Side-chain swaps in an antibody Fv against an Xre family antitoxin

The target is an Xre family protein from Eubacteriales, the antitoxin component of a toxin-antitoxin system.

Target sequence: MTDGAALRDWIKSRGFTLKYVSGCLGITPQGLWKKLDGETEFKASEIATFVATLGMSTQVRDTIFFKQNVELKSTNKIEED

The site combines helical residues, including Trp10, Lys12, Ser13, Arg14, Lys19, Tyr20 and Val60, with two loops, Gly15 to Thr17 and Gly55 to Ser57.

Starting Fv: VH: QVQLQQSDAELVKPGASVKISCKASGYTFTGFYMHWAKQKPEQGLEWIGYIDPDEGDTKYNEKFKGKATLTADKSSSTAYMQLNSLTSEDSAVYFCKRNHKGHWGQGTTLTVSS VL: DIQMTQSPASLSVSVGETVTITCRASENILNELAWYQQKQGKSPQLLVYAASRLNDGVPSRFSGSGSGTQYSLKINSLQSEDFGSYYCQHELNLPYTFGGGTRLEIK

Co-folded model of the target and the binder:
Amino acid sequence: MTDGAALRDWIKSRGFTLKYVSGCLGITPQGLWKKLDGETEFKASEIATFVATLGMSTQVRDTIFFKQNVELKSTNKIEED
Amino acid sequence: QVQLQQSDAELVKPGASVKISCKASGYTFTGFYMHWAKQKPEQGLEWIGYIDPDEGDTKYNEKFKGKATLTADKSSSTAYMQLNSLTSEDSAVYFCKRNHKGHWGQGTTLTVSS
Amino acid sequence: DIQMTQSPASLSVSVGETVTITCRASENILNELAWYQQKQGKSPQLLVYAASRLNDGVPSRFSGSGSGTQYSLKINSLQSEDFGSYYCQHELNLPYTFGGGTRLEIK
Repeated sequence: MTDGAALRDWIKSRGFTLKYVSGCLGITPQGLWKKLDGETEFKASEIATFVATLGMSTQVRDTIFFKQNVELKSTNKIEED
Repeated sequence: QVQLQQSDAELVKPGASVKISCKASGYTFTGFYMHWAKQKPEQGLEWIGYIDPDEGDTKYNEKFKGKATLTADKSSSTAYMQLNSLTSEDSAVYFCKRNHKGHWGQGTTLTVSS
Repeated sequence: DIQMTQSPASLSVSVGETVTITCRASENILNELAWYQQKQGKSPQLLVYAASRLNDGVPSRFSGSGSGTQYSLKINSLQSEDFGSYYCQHELNLPYTFGGGTRLEIK
């Protein structure tokens, strides 16, 4: 469900460290790594934190957490050079 | 309260280098990338690059690769930008910024005069 | 690189008027857009992020809207402290380019 690679890229491009993001989610950095790797799922409250606290647009939220977004990867780049 | 305090204005000659500092306080310095921007009076704002102050990783706007070098010292909570081989085109106000919630330093004016 | 085209470049308006400033992106930026206000001699201040979300402490007379490639900042019932320059910036991918700016002046 979650596109972990796209989420890592978004976090970097927005200028957050993984350490900071894990703190905002109320989890350990190791817990965040497991969620990014797909071992565990993000809770609804954690997804809401990306929007409310970390400033993610709802369009990016939907493409990362709720559907594989061919449009996001094929027409707009998240990763840098 | 989040504060980004930049070093004082600089007047330098062409060909020199300058190092602008940005001291952070009021937040966990290593939790956020530090961004830098350039503003010329009639040309608006340009994004220069960012640094991860914990690990030192950097990304640059292609326009500023080779011109700007970003570093950080996490023990002093200070980010630095060095500008090399200065020309009059480098005369501008330079800002450090933390993207989250839009915190900016007060700006450092660089004047490169012949 | 994603180009941001901002219009108008300047406006002369009176207190109490409603103003709309626009920003067009050369590609879809998925609402990853910020609006900044800069008063003369000061640093920019964040007004809006994610196209439509007001930053903490920003008066409700400011609003952002848009999607895809077209975005707007609206100022209802303009106040004397609102004069200055306004910039958009996309935040989708590097480089994070700014619009050319809009100078808002007293008529």

Antibody residues are marked HC (heavy chain) or LC (light chain) and numbered sequentially along each chain; unmarked residues belong to the target. Each candidate is built on and compared with the template, the best design so far. Nothing here has been measured: all structures and effects on binding are computed.

Candidate 1. LC Glu32→Arg/LC Ala50→Thr alters CDR-L1 and CDR-L2 of the starting Fv, which has no reliable pose from which to read contacts. Predicted affinity is essentially unchanged. The pose remains uncertain, and neither swap is kept.

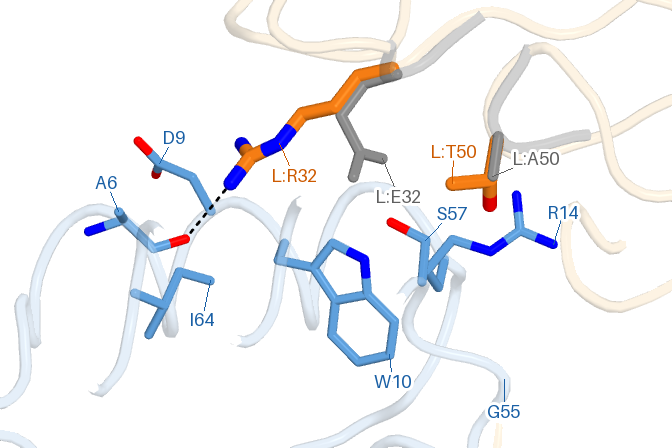
LC Glu32→Arg/LC Ala50→Thr near Trp10, Arg14 and Ser57, with the old binder overlaid on the new pose (old side chains gray, new orange, target blue). These views use one predicted model apiece and draw its polar contacts as dashes; the discussion ignores those that don't recur across predictions.

Candidate 2. LC Asn31→Gly removes a CDR-L1 side chain whose contacts are likewise unknown. Predicted affinity rises, and this becomes the template. A pose now emerges, with the glycine just grazing Ser57 and Gln59. Reduced bulk or greater backbone freedom may let the loop settle.

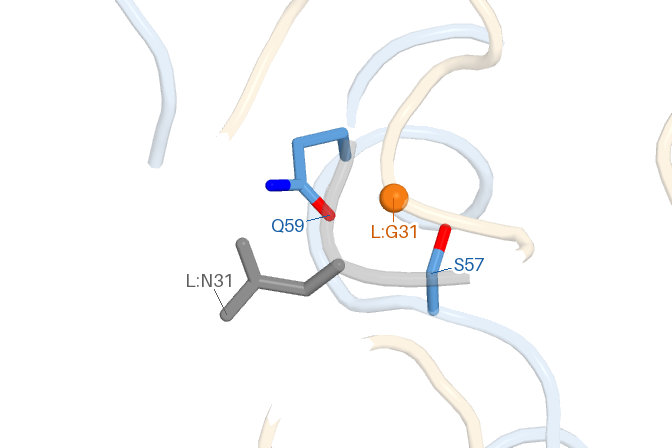
LC Asn31→Gly with Ser57 and Gln59.

Candidate 3. HC Tyr33→Ala/LC Ser52→Asp replaces a CDR-H1 ring lying against Gly15, Phe16 and Thr17, and a CDR-L2 serine with no lasting contact. Predicted affinity rises again, and both swaps are kept. The alanine retains a main-chain hydrogen bond with Gly15, while the aspartate makes no stable contact. HC Asp52 gains a salt bridge with Lys12 as HC Asp54 loses one with Lys19. Removing the ring may let the heavy chain reseat, although neither swap is tested alone.

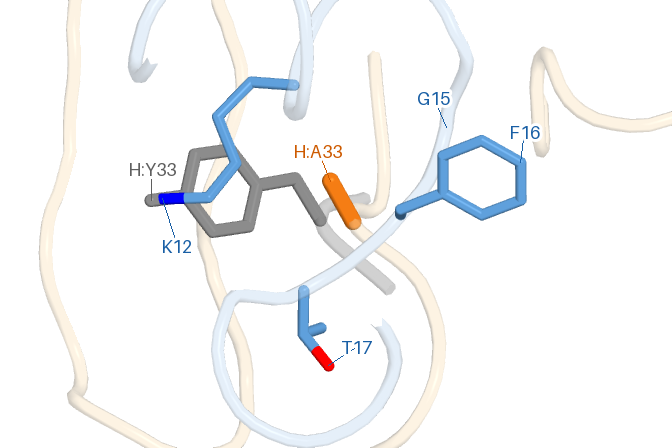
HC Tyr33→Ala with Lys12, Gly15, Phe16 and Thr17, the old binder overlaid on the new pose.

Candidate 4. In HC Thr30→Gly/LC Glu91→Gln, the threonine hydrogen-bonds to Lys19 and, through its backbone, to Thr17; the backbone of the CDR-L3 glutamate bonds to Ser13. Predicted affinity holds level, so the template stays. Both backbone bonds survive, and the lost Lys19 bond seems to matter little.

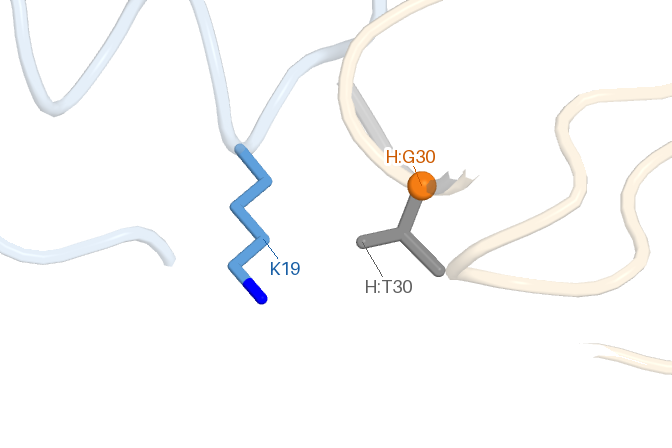
HC Thr30→Gly with Lys19.

Candidate 5. HC Glu55→Asp/LC Asn28→Asp shortens a CDR-H2 acid that touches and hydrogen-bonds to Trp33, and adds charge at a CDR-L1 position with no stable contact. There is no real change in predicted affinity, and the pair is dropped. Neither aspartate engages the target, suggesting that the Trp33 contact is dispensable.

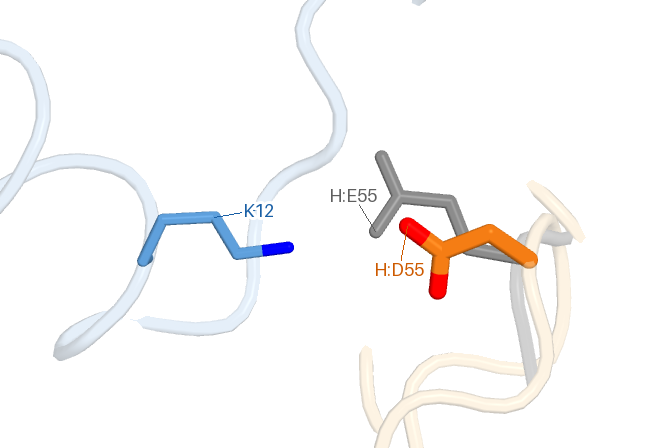
HC Glu55→Asp with Lys12, the old binder overlaid on the new pose.

Candidate 6. LC Glu91→Asp shortens the residue whose backbone bonds to Ser13. Predicted affinity stays about the same, as does the template. The aspartate forms a salt bridge with Arg14, but the Ser13 bond goes, along with those from HC Thr30 and HC Gly31 to Thr17. Gain and losses may cancel.

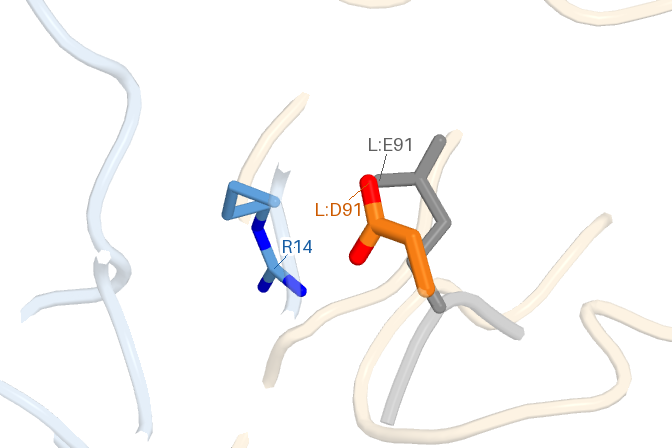
LC Glu91→Asp with Arg14, the old binder overlaid on the new pose.

Candidate 7. LC Glu32→His/LC Tyr96→His replaces an acid that hydrogen-bonds to Trp10 and rests on Trp10 and Val60, and a CDR-L3 tyrosine that lies on Ser13 and bonds to the Asp9 backbone. Predicted affinity falls, and the pair is discarded. LC His32 preserves its predecessor's contacts, whereas LC His96 trades the tyrosine's for a bond to the Ser13 backbone. HC Thr30 also loses its Thr17 bond. Poorer packing on Ser13 is a possible cause.

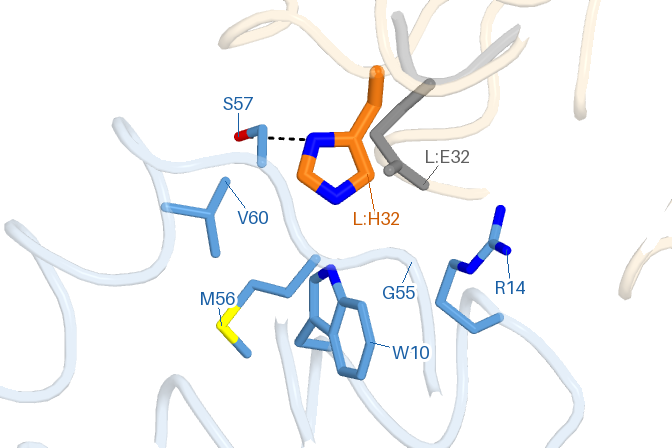
LC Glu32→His with Trp10, Arg14, Ser57 and Val60.

Candidate 8. HC Phe32→Leu/LC Ala50→Asp exchanges a ring nestled against Gly15, Phe16 and Tyr20, and an alanine that only brushes Arg14 and Gly55. Predicted affinity falls steeply, leaving the template in place. No reliable pose remains. Lost aromatic packing or a charge forced into a tight space could be responsible.

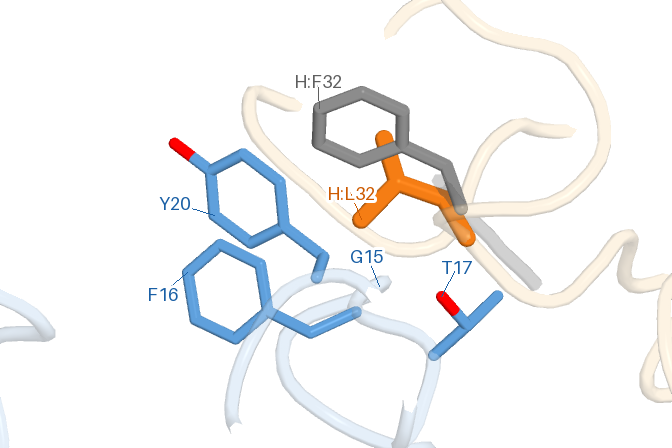
HC Phe32→Leu with Gly15, Phe16, Thr17 and Tyr20, the variant overlaid on the earlier pose.

Candidate 9. HC Asp52→Gly/LC Leu30→Asp removes an acid that pairs with Lys12 and touches Thr17, and a leucine that lies on Val60 and Thr63 while its backbone bonds to Ser57. A large fall in predicted affinity rules out the pair. The pose again becomes uncertain. Charge probably suits the leucine's largely nonpolar patch poorly, but losing the salt bridge may contribute too.

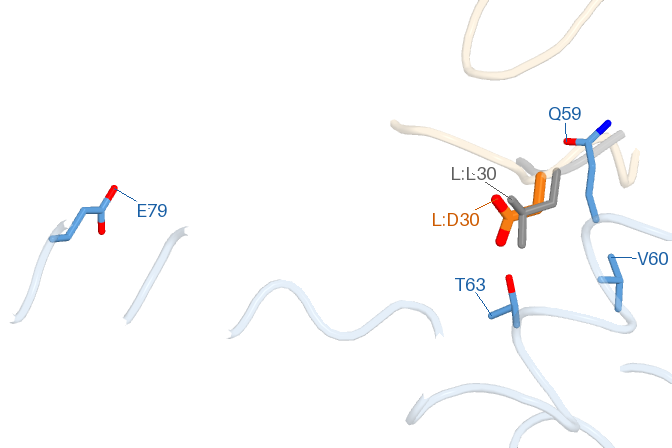
LC Leu30→Asp with Gln59, Val60 and Thr63.

Candidate 10. In HC Gly31→Asp/LC Tyr96→Leu, the glycine holds Thr17 through backbone hydrogen bonds, and the tyrosine contacts Ser13 and Asp9. Predicted affinity rises sharply, giving a new template. The aspartate keeps the Thr17 bonds, forms a salt bridge with Lys19 and leans on Tyr20. The leucine gives up the Asp9 bond but stays on Ser13, now joined by LC Leu94, while LC Glu91 settles against Arg14. Complementary charge and snugger packing may both help.

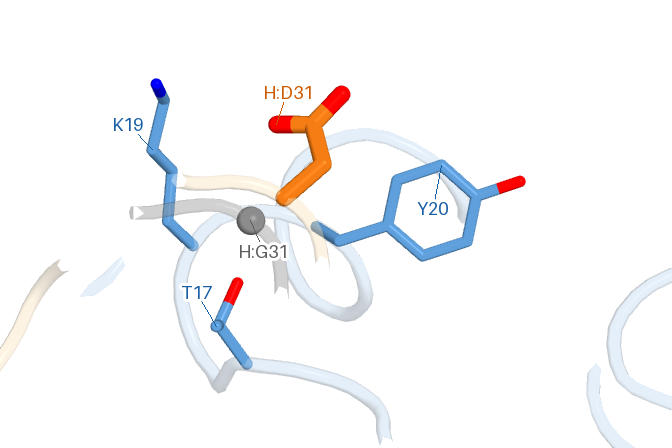
HC Gly31→Asp with Thr17, Lys19 and Tyr20.

Candidate 11. HC Phe32→Tyr/LC Glu91→Phe adds a hydroxyl to the ring against Phe16 and Tyr20, and replaces an acid that now forms a salt bridge with Arg14. Predicted affinity falls, so neither is retained. The tyrosine keeps its packing and adds a hydrogen bond to Tyr20. The new phenylalanine touches Arg14 but cannot balance its charge, which is the likelier cost.

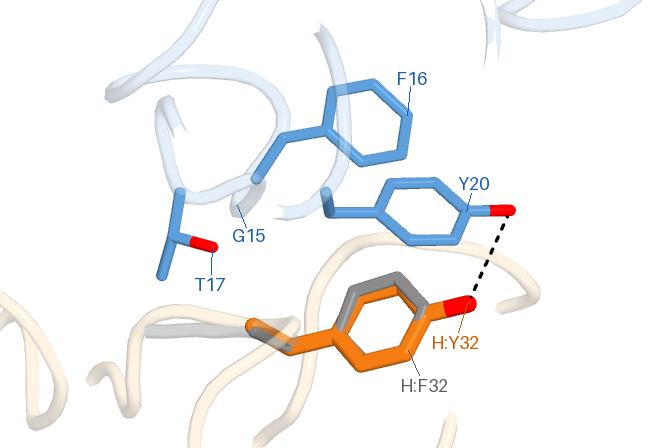
HC Phe32→Tyr with Gly15, Phe16, Thr17 and Tyr20.

Candidate 12. HC Phe32→Tyr/LC Glu32→Val combines the same ring swap with removal of an acid that now bonds to Trp10 and Ser57, touches Val60 and pairs with Arg14. Predicted affinity hardly moves, and the template stands. The tyrosine rests only on Phe16, the valine merely skims Val60, and LC Leu30 and LC Arg53 lose bonds to Ser57 and Val51. New contacts, HC Pro53 with Thr17 and HC His100 with the Arg14 backbone, may compensate. Tyrosine thus appears tolerable at HC 32.

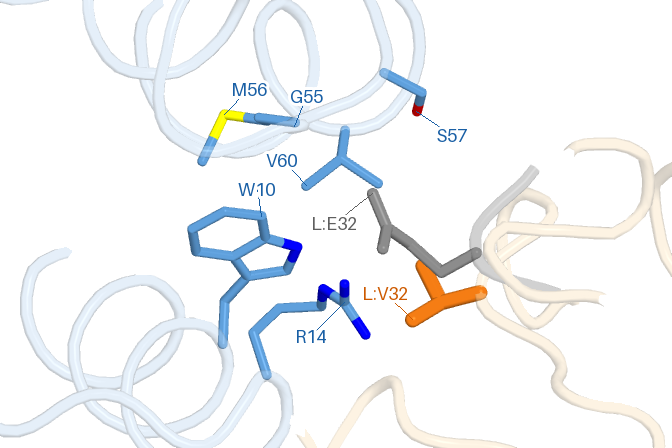
LC Glu32→Val with Trp10, Arg14, Ser57 and Val60.

Candidate 13. HC Glu55→Arg/LC Arg53→Thr reverses a charge now paired with Arg8 and Lys12, and shortens a CDR-L2 arginine that lies on Gly55 and bonds to the Val51 and Met56 backbones. Predicted affinity falls, and the swaps are set aside. Neither new residue makes a lasting contact, HC Asp52 loses its Lys12 bridge, and HC Asp54 leaves Thr17. Repulsion and lost reach are both plausible causes.

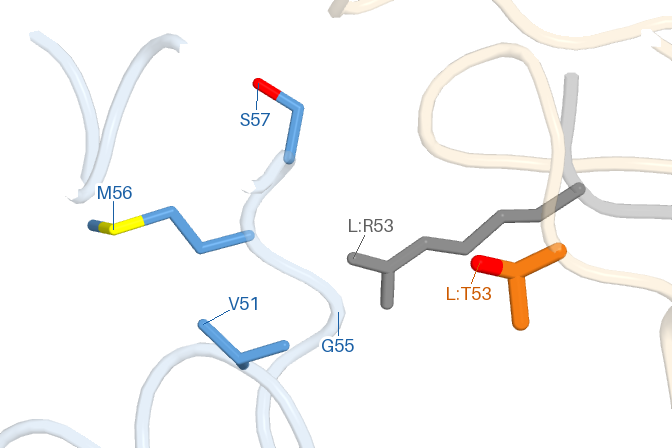
LC Arg53→Thr with Val51, Gly55, Met56 and Ser57.

Candidate 14. HC Ala33→Ser/HC Tyr50→Ser changes the alanine that touches and bonds with Gly15, and a CDR-H2 ring lying on Lys12. Predicted affinity rises, making this the template. HC Ser33 adds a side-chain hydrogen bond to the Gly15 backbone. HC Ser50 makes no stable contact, HC Lys59 moves against Lys12, and LC Glu91 regains its Ser13 bond. The extra hydrogen bonds may explain the gain, which comes even though HC Asp52 and HC Glu55 both lose their Lys12 bridges.

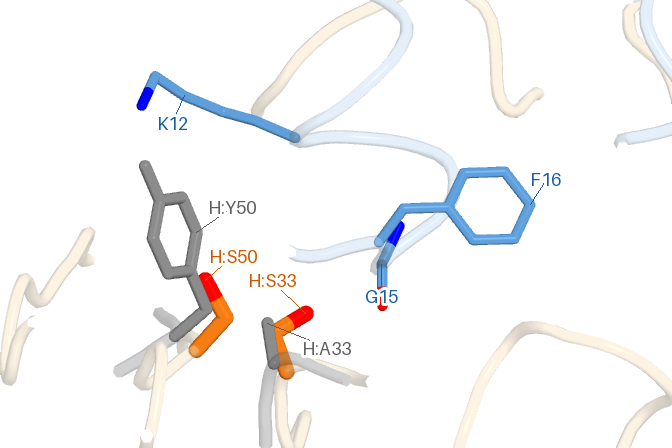
HC Ala33→Ser/HC Tyr50→Ser with Lys12, Gly15 and Phe16.

Candidate 15. HC Phe32→Val puts a short, branched side chain in place of the ring against Phe16 and Tyr20. Predicted affinity falls heavily, and the swap is rejected. The valine scarcely reaches Gly15, Phe16 and Thr17, while HC Asp31 loses its Lys19 bridge and HC Ser33 its side-chain bond to Gly15. This lone swap suggests that the ring positions its neighbors as well as supplying contact.

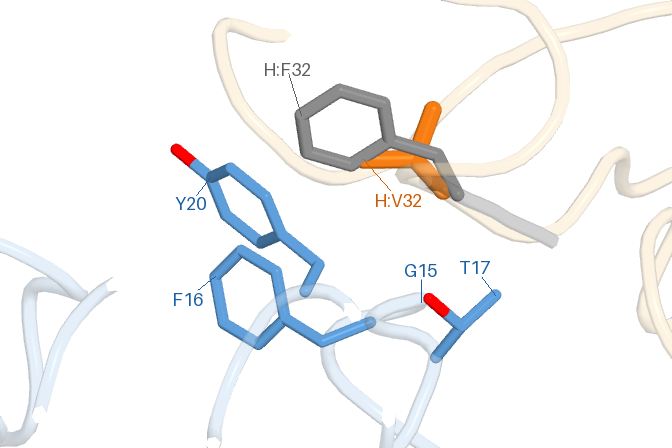
HC Phe32→Val with Gly15, Phe16, Thr17 and Tyr20.

The best design is candidate 14, with a confidently modelled interface and far higher predicted affinity than the starting Fv. It carries HC Gly31→Asp/HC Tyr33→Ser/HC Tyr50→Ser and LC Asn31→Gly/LC Ser52→Asp/LC Tyr96→Leu.

Final Fv: VH: QVQLQQSDAELVKPGASVKISCKASGYTFTDFSMHWAKQKPEQGLEWIGSIDPDEGDTKYNEKFKGKATLTADKSSSTAYMQLNSLTSEDSAVYFCKRNHKGHWGQGTTLTVSS VL: DIQMTQSPASLSVSVGETVTITCRASENILGELAWYQQKQGKSPQLLVYAADRLNDGVPSRFSGSGSGTQYSLKINSLQSEDFGSYYCQHELNLPLTFGGGTRLEIK

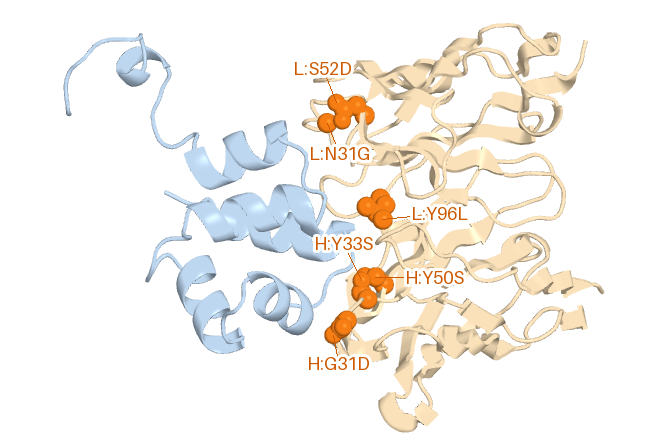
The final complex, with the target pale blue, the binder pale orange and side chains that differ from the start as orange spheres.

Against this target, the predictions favor a CDR-H1 that hydrogen-bonds along the Gly15 to Thr17 loop, with an acid at HC 31 for Lys19, an aromatic ring at HC 32 for Phe16 and Tyr20, and a small hydroxyl-bearing residue at HC 33 for Gly15. On the light chain they favor glycine at LC 31, an acid at LC 91 for Arg14, and leucines at LC 30 for Val60 and Thr63 and at LC 94 and LC 96 for Ser13. LC Arg53 reaches the Val51 backbone, while the many contacts of LC Glu32 and the salt bridges to Lys12 appear negotiable.

The clearest thing to avoid is a small aliphatic residue at HC 32. On the weaker evidence of paired swaps, the predictions also disfavor aspartate at LC 30 or LC 50, glycine at HC 52, a positive charge at HC 55, a shortened LC 53, phenylalanine at LC 91 and histidine at LC 96.